A lone glutamate points out from a β-strand of the target, a bacterial DUF4440 domain-containing protein, into a largely hydrophobic pocket between helices and sheet. The binder is a nanobody whose CDR3 loop reaches into this pocket.

Target: MEAIRAAMDHLIDRATNYDIDALQSIYHDDFHTTLVAPDSTVTTFNKQEFIEHFRKQADAGKHQLNTWAEWHDFHILGDTGVSVLTRKHSGMNNQEMKLLCNIEWRFEDGRWQVLREAIFMQPLDS

Starting nanobody: ELQLVESGGGLVQAGGSLTVSCAASGRTFSVIALGWSRQAPGKERELVAGIFPSGTTYYADTVKGRFTISRDNAKNTLYLQMNSLKPEDTAMYYCAALLVISSTGSALYWGQGTQVTVSG

Structure prediction before any mutation:
């Protein structure tokens, strides 16, 4: 329980401070993320693409990233972990956008690493 | 870095029409959604129209049937055609772009806005 919770808290802290070196260590080399837009459009990024986007974002000027998280569930079985949480990011209408996140973790090289994310964006207000 | 520049605002009579444009340049490859928001003095910013990569569109109830969002991928330009304008449509209109890459990475960009004033 606490190990995955602590790993996710660490990830949020390092990512919201644009710590690229930490992100390289937290994300598994085989990482990829799947983003599902409200219209069911799917976009994927691998680790290299994700890190490069973060680096470019930091170089262009760091804007404040949201640290809010609401935990729903987590499970650990051996070297595999799964966590389900909701995150907040800035939306188009100055509204906070909620992202429902399913995160797969793997314990490898003495630490918990993020292997995959499935991110479901909440619909824009109808 | 992503840059958004709006143009086409101005003064128009009630019942008239106006098209505002947004030129996008830079890092457009990660954009998940594009849209138009507006903010009138003393009011909260309101998303009036949006378009997803699939071409699916969204409209606020207050503008549905009167406004049309579109994009020209060859010109990297987003448009908002506004018809049957009313004084309550008076606002600063902002082009917006949403980039979400992970549970921890996202960015919301907007331009400086273009003023639309509907007199009547």
């Amino acid at each position: 329980m606490e190990a995955i919770r602590a790993a996710m808290d660490h990830l949020i802290d390092r990512a919201t401070n644009y710590d690229i070196d930490a992100l390289q260590s937290i994300y598994h080399d085989d990482f990829h993320t799947t983003l599902v837009a409200p219209d069911s459009t799917v976009t994927t990024f691998n680790k290299q693409e994700f890190i490069e986007h973060f680096r470019k974002q930091a170089d262009a000027g760091k804007h404040q990233l949201n640290t809010w998280a609401e935990w729903h569930d987590f499970h650990i079985l051996g070297d595999t972990g799964v966590s389900v949480l909701t995150r907040k990011h800035s939306g188009m209408n100055n509204q906070e956008m909620k992202l429902l996140c399913n995160i797969e973790w793997r314990f490898e090289d003495g630490r918990w690493q993020v292997l995959r994310e499935a991110i479901f964006m909440q619909p824009l207000d109808s | 870095e992503l840059q958004l520049v709006e143009s086409g605002g101005g003064l128009v009579q009630a019942g008239g029409s106006l098209t505002v444009s947004c030129a996008a340049s830079g890092r457009t490859f990660s954009v998940i959604a594009l849209g138009w928001s507006r903010q009138a003095p003393g009011k909260e910013r309101e998303l009036v129209a949006g378009i997803f990569p699939s071409g699916t569109t969204y409209y606020a109830d207050t503008v549905k049937g009167r406004f049309t969002i579109s994009r020209d991928n060859a010109k990297n330009t987003l448009y908002l055609q506004m018809n049957s304008l009313k004084p309550e449509d008076t606002a600063m209109y902002y082009c917006a772009a949403l980039l979400v890459i992970s549970s921890t990475g996202s960015a919301l960009y907007w331009g400086q806005g273009t003023q639309v004033t509907v007199s009547g």

Every structure here is computed, and every verdict on binding is a prediction drawn from the modelled interface, not a measurement. Residues are numbered sequentially along each chain, not by an antibody scheme. Each trial makes substitutions in the best nanobody so far, the working design, and is compared with it.

## Trial 1: G35V+S103Y+G105S+S106Q

Binder Ser103 hydrogen-bonds to that glutamate, Glu117, and its backbone bonds to target Arg87, His89 and Glu117. Ser106 bonds to target Gln57, His63 and His89, while both glycines only graze the target. The variant is predicted to bind far more weakly. No reliable pose emerges, perhaps because the enlarged loop no longer fits.

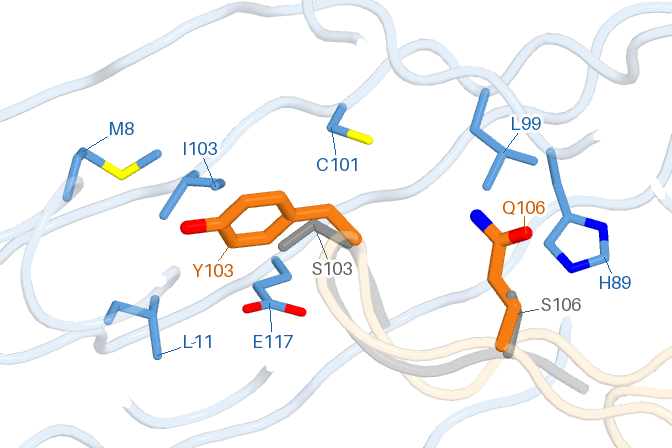
S103Y and S106Q near target His89 and Glu117, with old side chains gray, new ones orange and target residues blue. The close-ups each come from a single predicted structure, whose polar contacts are dashed; only those that persist from model to model count as bonds in the text.

## Trial 2: A96D

Ala96, at the base of CDR3, brushes target Met92. Predicted binding is essentially unchanged, and the substitution is not kept. Aspartate is just as peripheral, which may be why its charge is tolerated.

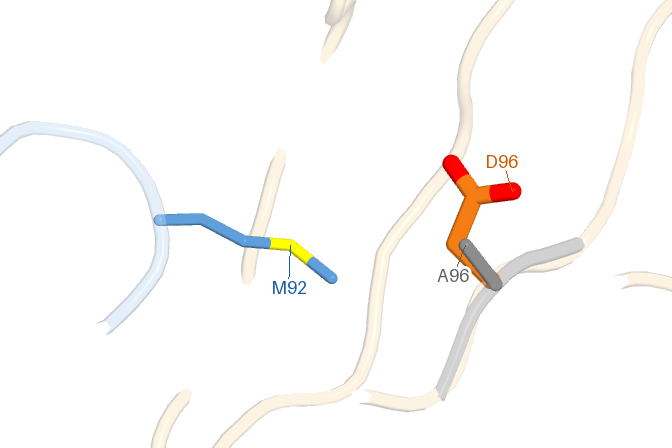
A96D beside target Met92.

## Trial 3: F52Y

Phe52 in CDR2 rests against target Pro38, Asp39 and Leu124. With tyrosine, the nanobody is predicted to bind more tightly and becomes the working design. Tyr52 hydrogen-bonds to target Gln95 and lies against Met97 and Leu124. The hydroxyl probably suits this partly polar rim by adding a bond while the ring still covers hydrophobic surface.

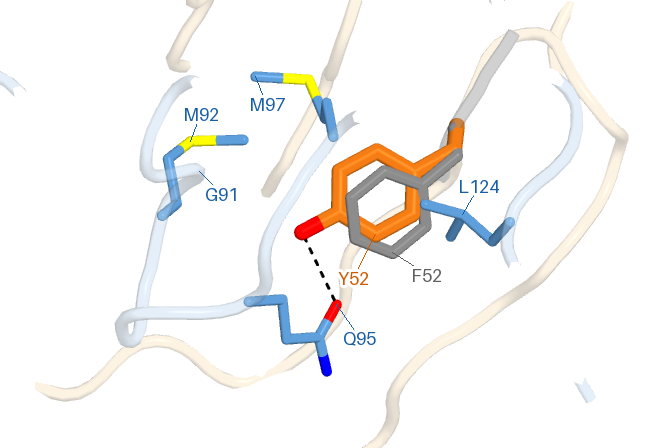
F52Y among target Gln95, Met97 and Leu124.

## Trial 4: G35I+S103K

Gly35 skims target Met92, and Ser103 sits against target Cys101 while bonding to Glu117. This pair is predicted to bind much more weakly, with no dependable pose. Lysine could in principle pair with glutamate, but it may be too long here, or isoleucine may crowd position 35.

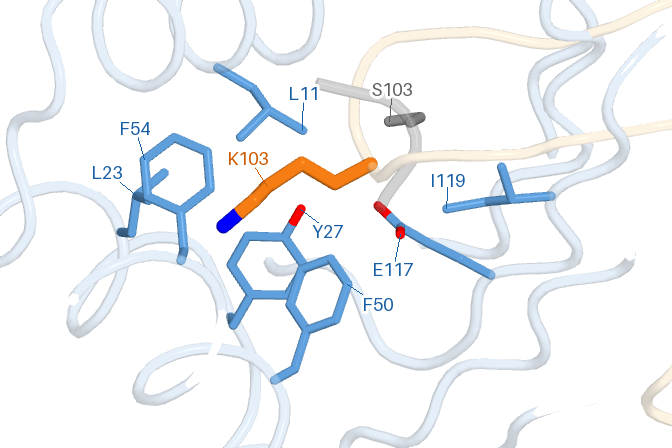
S103K with target Tyr27, Phe50 and Glu117.

## Trial 5: S103R+A107L

Ser103 is replaced along with Ala107, which contacts target Gln57. The result is predicted to bind far more weakly and cannot be placed with confidence. Arginine, like tyrosine and lysine, may need more room than the pocket offers.

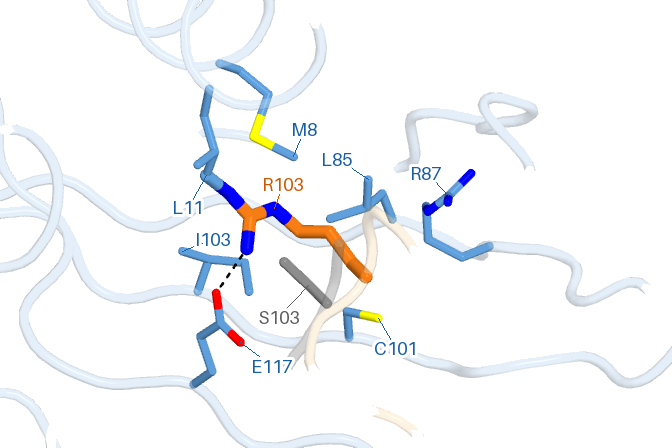
S103R with target Arg87, Cys101 and Glu117.

## Trial 6: Y52F+Y109R

Tyr52 hydrogen-bonds to target Gln95, and Tyr109 to target His53. Without these tyrosines, the nanobody is predicted to bind more weakly. Its pose is uncertain, and undoing trial 3 could explain the decline without any cost from Arg109.

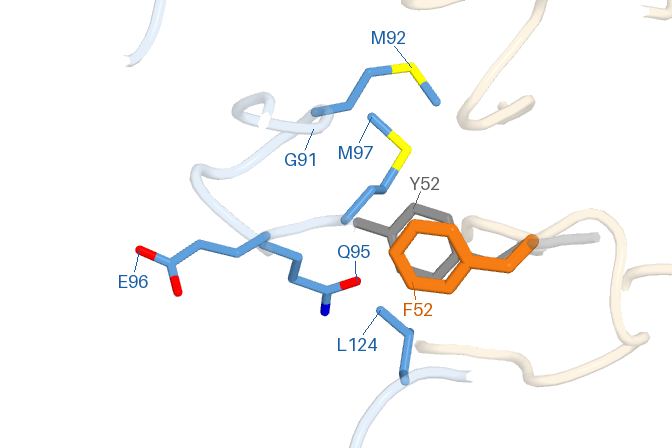
Y52F near target Gln95, Met97 and Leu124.

## Trial 7: G35L+L99Q

Gly35 lies at the edge of target Met92, and binder Leu99 leans on target Phe45. The variant is predicted to bind much more weakly. No trustworthy pose shows why, though polar glutamine may be a poor partner for an aromatic ring. Every enlargement of Gly35 so far has fared badly, always alongside other substitutions.

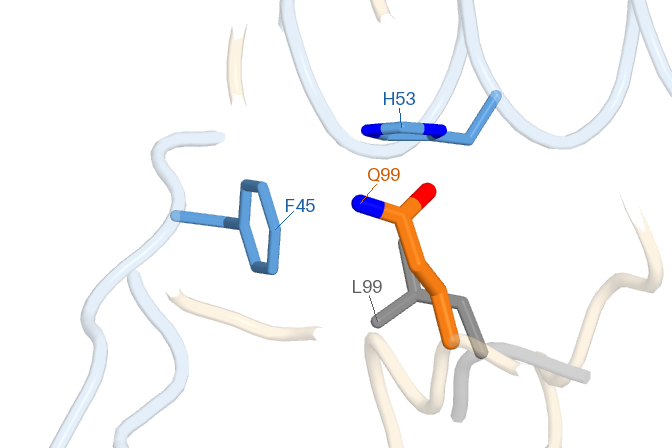
L99Q beside target Phe45 and His53.

## Trial 8: P53R+S54D+V100I+I101V

In CDR2, Pro53 contacts target Met121, and Ser54 grazes nearby target loops. In CDR3, Val100 meets target Leu35 and Leu99, while Ile101 faces target Phe45, Phe50, His53 and Phe54. The combination is predicted to bind more tightly, and all four substitutions enter the working design.

Ile100 now also reaches target Met97, while Val101 keeps the aromatic contacts except Phe50. Arg53 lies against target Asp39 and Thr41, Asp54 stays peripheral, and Tyr52 trades its bond to target Gln95 for one to Asn93. Better filling of the hydrophobic pocket is plausible, but no single substitution can be credited.

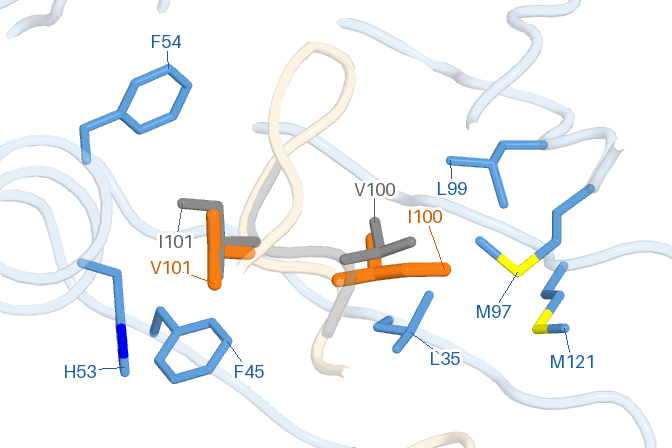
V100I and I101V among target Leu35, Phe45, Phe54 and Met97.

## Trial 9: Y52F+R53P+V101L+S106P

Tyr52 bonds to target Asn93 and the Met92 backbone, and Arg53 touches target Asp39 and Thr41. Val101 faces the aromatic wall, and Ser106 bonds to target His89. Changing all four gives a nanobody predicted to bind far more weakly. Phe52 and Pro106 cannot make those bonds, and Ser103 loses its backbone bond to target His89. Leu101 gains a backbone bond to target Thr33, apparently too little to compensate.

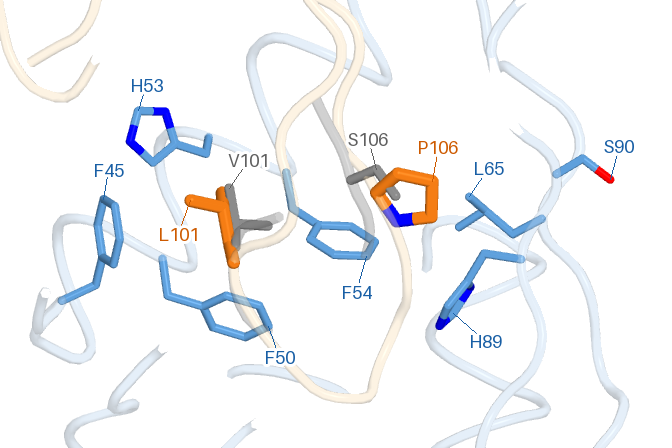
V101L and S106P with target Phe45, His53, Leu65 and His89.

## Trial 10: S103F+A107T

Ser103 engages target Glu117, and Ala107 rests on target Gln57. This variant is predicted to bind much more weakly. Thr107 retains its contact, and Phe103 touches a broad target surface including Met8, Leu11 and Ile119. However, the serine's hydrogen bonds are gone, even though Ser102 picks up one to Glu117. Extra packing seems a poor exchange for satisfying buried polar groups.

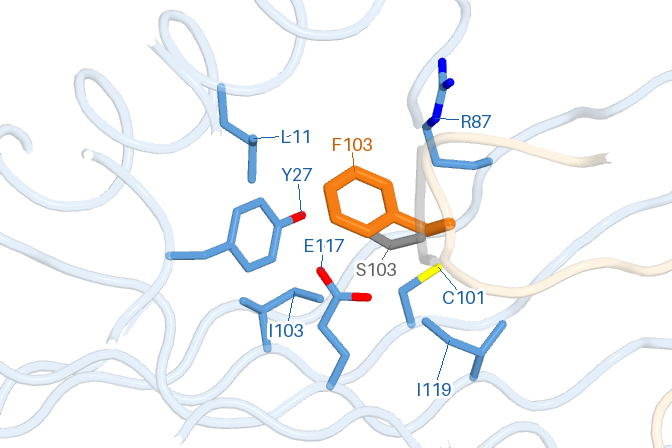
S103F among target Leu11, Arg87, Glu117 and Ile119.

## Trial 11: F29I+S106G

Phe29 in CDR1 hardly reaches target Thr43, whereas Ser106 hydrogen-bonds to target His89. The pair is predicted to bind more weakly. Ile29 remains marginal, so the likelier cause is Gly106, which loses the bond and may loosen the loop.

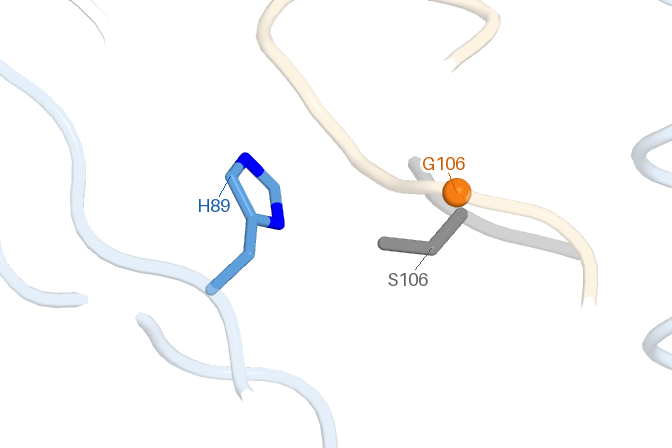
S106G beside target His89.

## Trial 12: S30N

Ser30 in CDR1 sits against target Thr43 and Phe45. With asparagine there, the nanobody is predicted to bind more weakly. Asn30 keeps only the Phe45 contact, suggesting that the smaller serine fits this strand better.

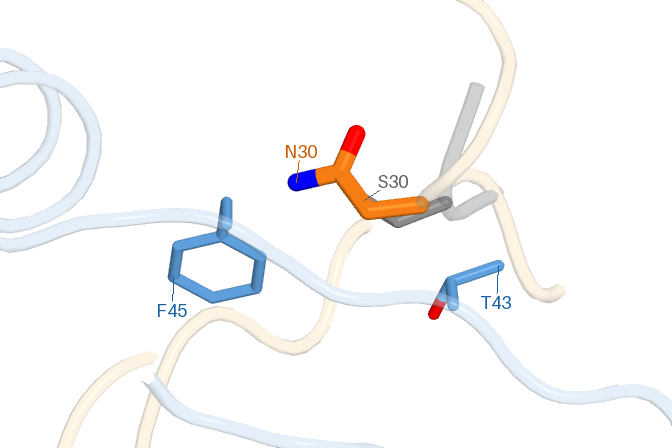
S30N near target Thr43 and Phe45.

## Trial 13: Y52F+S103A

Each substitution removes just a hydroxyl, from Tyr52 at target Met92 and Asn93 and from Ser103 at target Glu117. The variant is predicted to bind far more weakly. Ala103 preserves the backbone bonds and Phe52 still packs, but both lose their side-chain hydrogen bonds. Added bulk cannot be the cause here, which points to the hydroxyls themselves, in unknown shares.

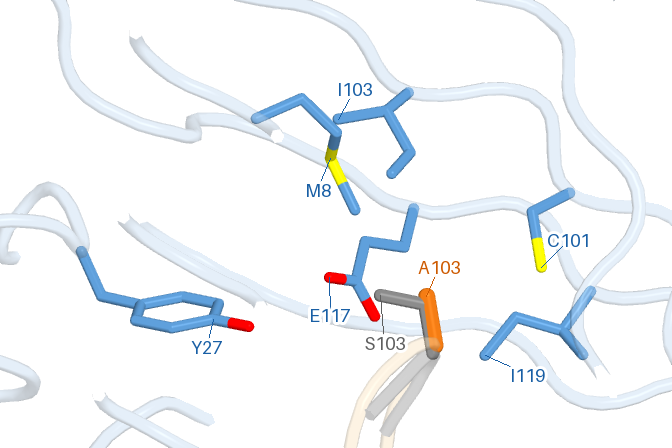
S103A with target Tyr27, Cys101 and Glu117.

## Trial 14: Y52V+L98N+S106L+L108G

Tyr52, Leu98 and Leu108 gather around target Met92, while Ser106 bonds to target His89. Their replacement yields a design predicted to bind much more weakly. Val52 and Leu106 lose hydrogen bonds, and Gly108 no longer covers the methionine. These losses probably outweigh a new bond from Asn98 to the target's Met92 backbone.

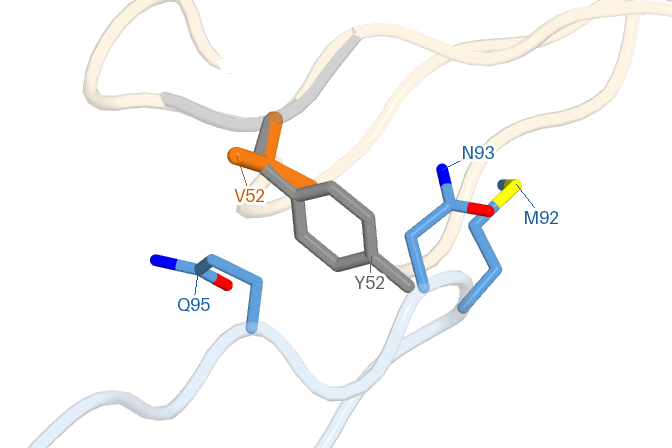
Y52V near target Met92, Asn93 and Gln95.

## Trial 15: Y52F+D54V

Tyr52 holds target Met92 and Asn93, and Asp54 lightly touches target Leu124. This pair is predicted to bind far more weakly. The nanobody shifts, with both new residues meeting target Asp39 and binder Ile32 leaving target Met97 and Met121. The tyrosine's bonds may help set the orientation, though valine could also drive the move.

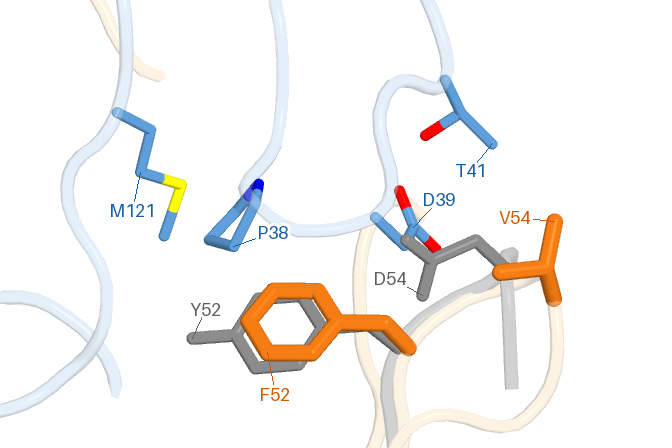
Y52F and D54V with target Pro38, Asp39 and Thr41.

## Trial 16: F29R+L99M+S103R+Y109F

Binder Phe29 and Leu99 make only glancing contacts, while Ser103 and Tyr109 bond to target Glu117 and His53, respectively. The variant is predicted to bind much more weakly and has no convincing pose. Arg103, shared with trial 5, is a likely contributor.

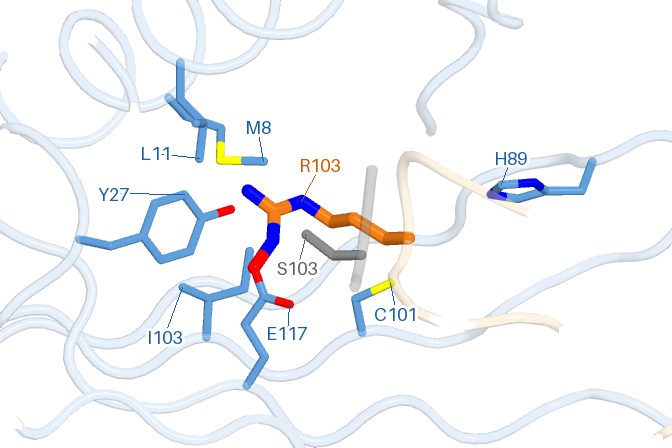
S103R among target Tyr27, His89 and Glu117.

## Trial 17: S102K+S103K

Ser102 lies against target Phe50, next to Ser103 and its bonds in the pocket. With two lysines, the nanobody is predicted to bind far more weakly. Its placement is unresolved, but burying two long, charged side chains would probably cost more than one glutamate can repay.

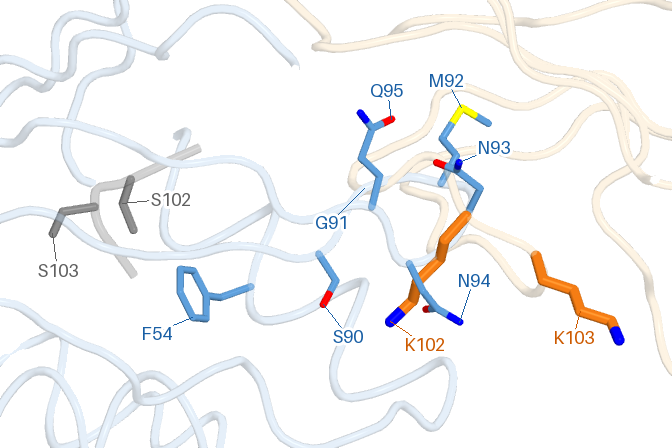
S102K and S103K with target Phe54, Met92 and Asn93.

## Trial 18: I32L+R53P

Ile32 in CDR1 contacts target Met97 and Met121, and Arg53 contacts target Asp39 and Thr41. The variant is predicted to bind more tightly and becomes the working design. Leu32 has no lasting target contact, but Pro53 settles against target Pro38 and Met121. Binder Arg27, Thr28 and Val31 gain contacts with target Thr43, Phe45 and Leu35, respectively, so the benefit may come from a resettling of CDR1.

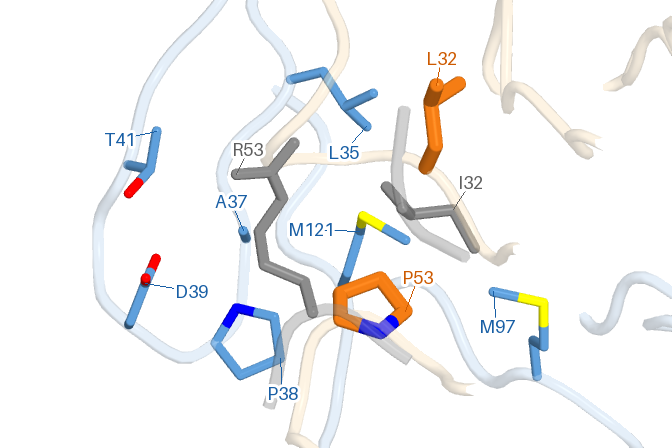
I32L and R53P near target Pro38, Met97 and Met121.

## What this target wants

The best design is that of trial 18, which carries I32L+F52Y+S54D+V100I+I101V, with position 53 back to proline. It is predicted to bind far more tightly than the start, with moderate confidence in its modelled interface.

Final nanobody: ELQLVESGGGLVQAGGSLTVSCAASGRTFSVLALGWSRQAPGKERELVAGIYPDGTTYYADTVKGRFTISRDNAKNTLYLQMNSLKPEDTAMYYCAALLIVSSTGSALYWGQGTQVTVSG

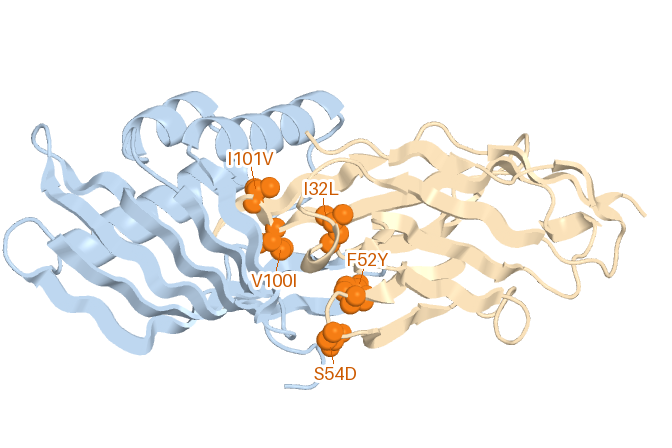
The final complex, with the target pale blue, the binder pale orange and side chains that differ from the start as orange spheres.

The predictions favor a CDR3 with a small, polar tip, where Ser103 offers its hydroxyl to target Glu117 and its backbone to Arg87, His89 and Glu117. Aliphatic residues suit the surroundings: Ile100 against the target's sheet, Val101 against its aromatic wall and Leu108 on its Met92. At the rim, the best-supported single gain is tyrosine at binder position 52, which both packs and hydrogen-bonds. Serine is preferred to asparagine at position 30 and appears worth keeping at 106.

The predictions argue against bulky or positively charged residues at binder position 103, larger residues at 35, and trading hydrogen bonds for hydrophobic contact. The evidence at positions 35, 103 and 106 comes only from combined substitutions, so those preferences remain inferences.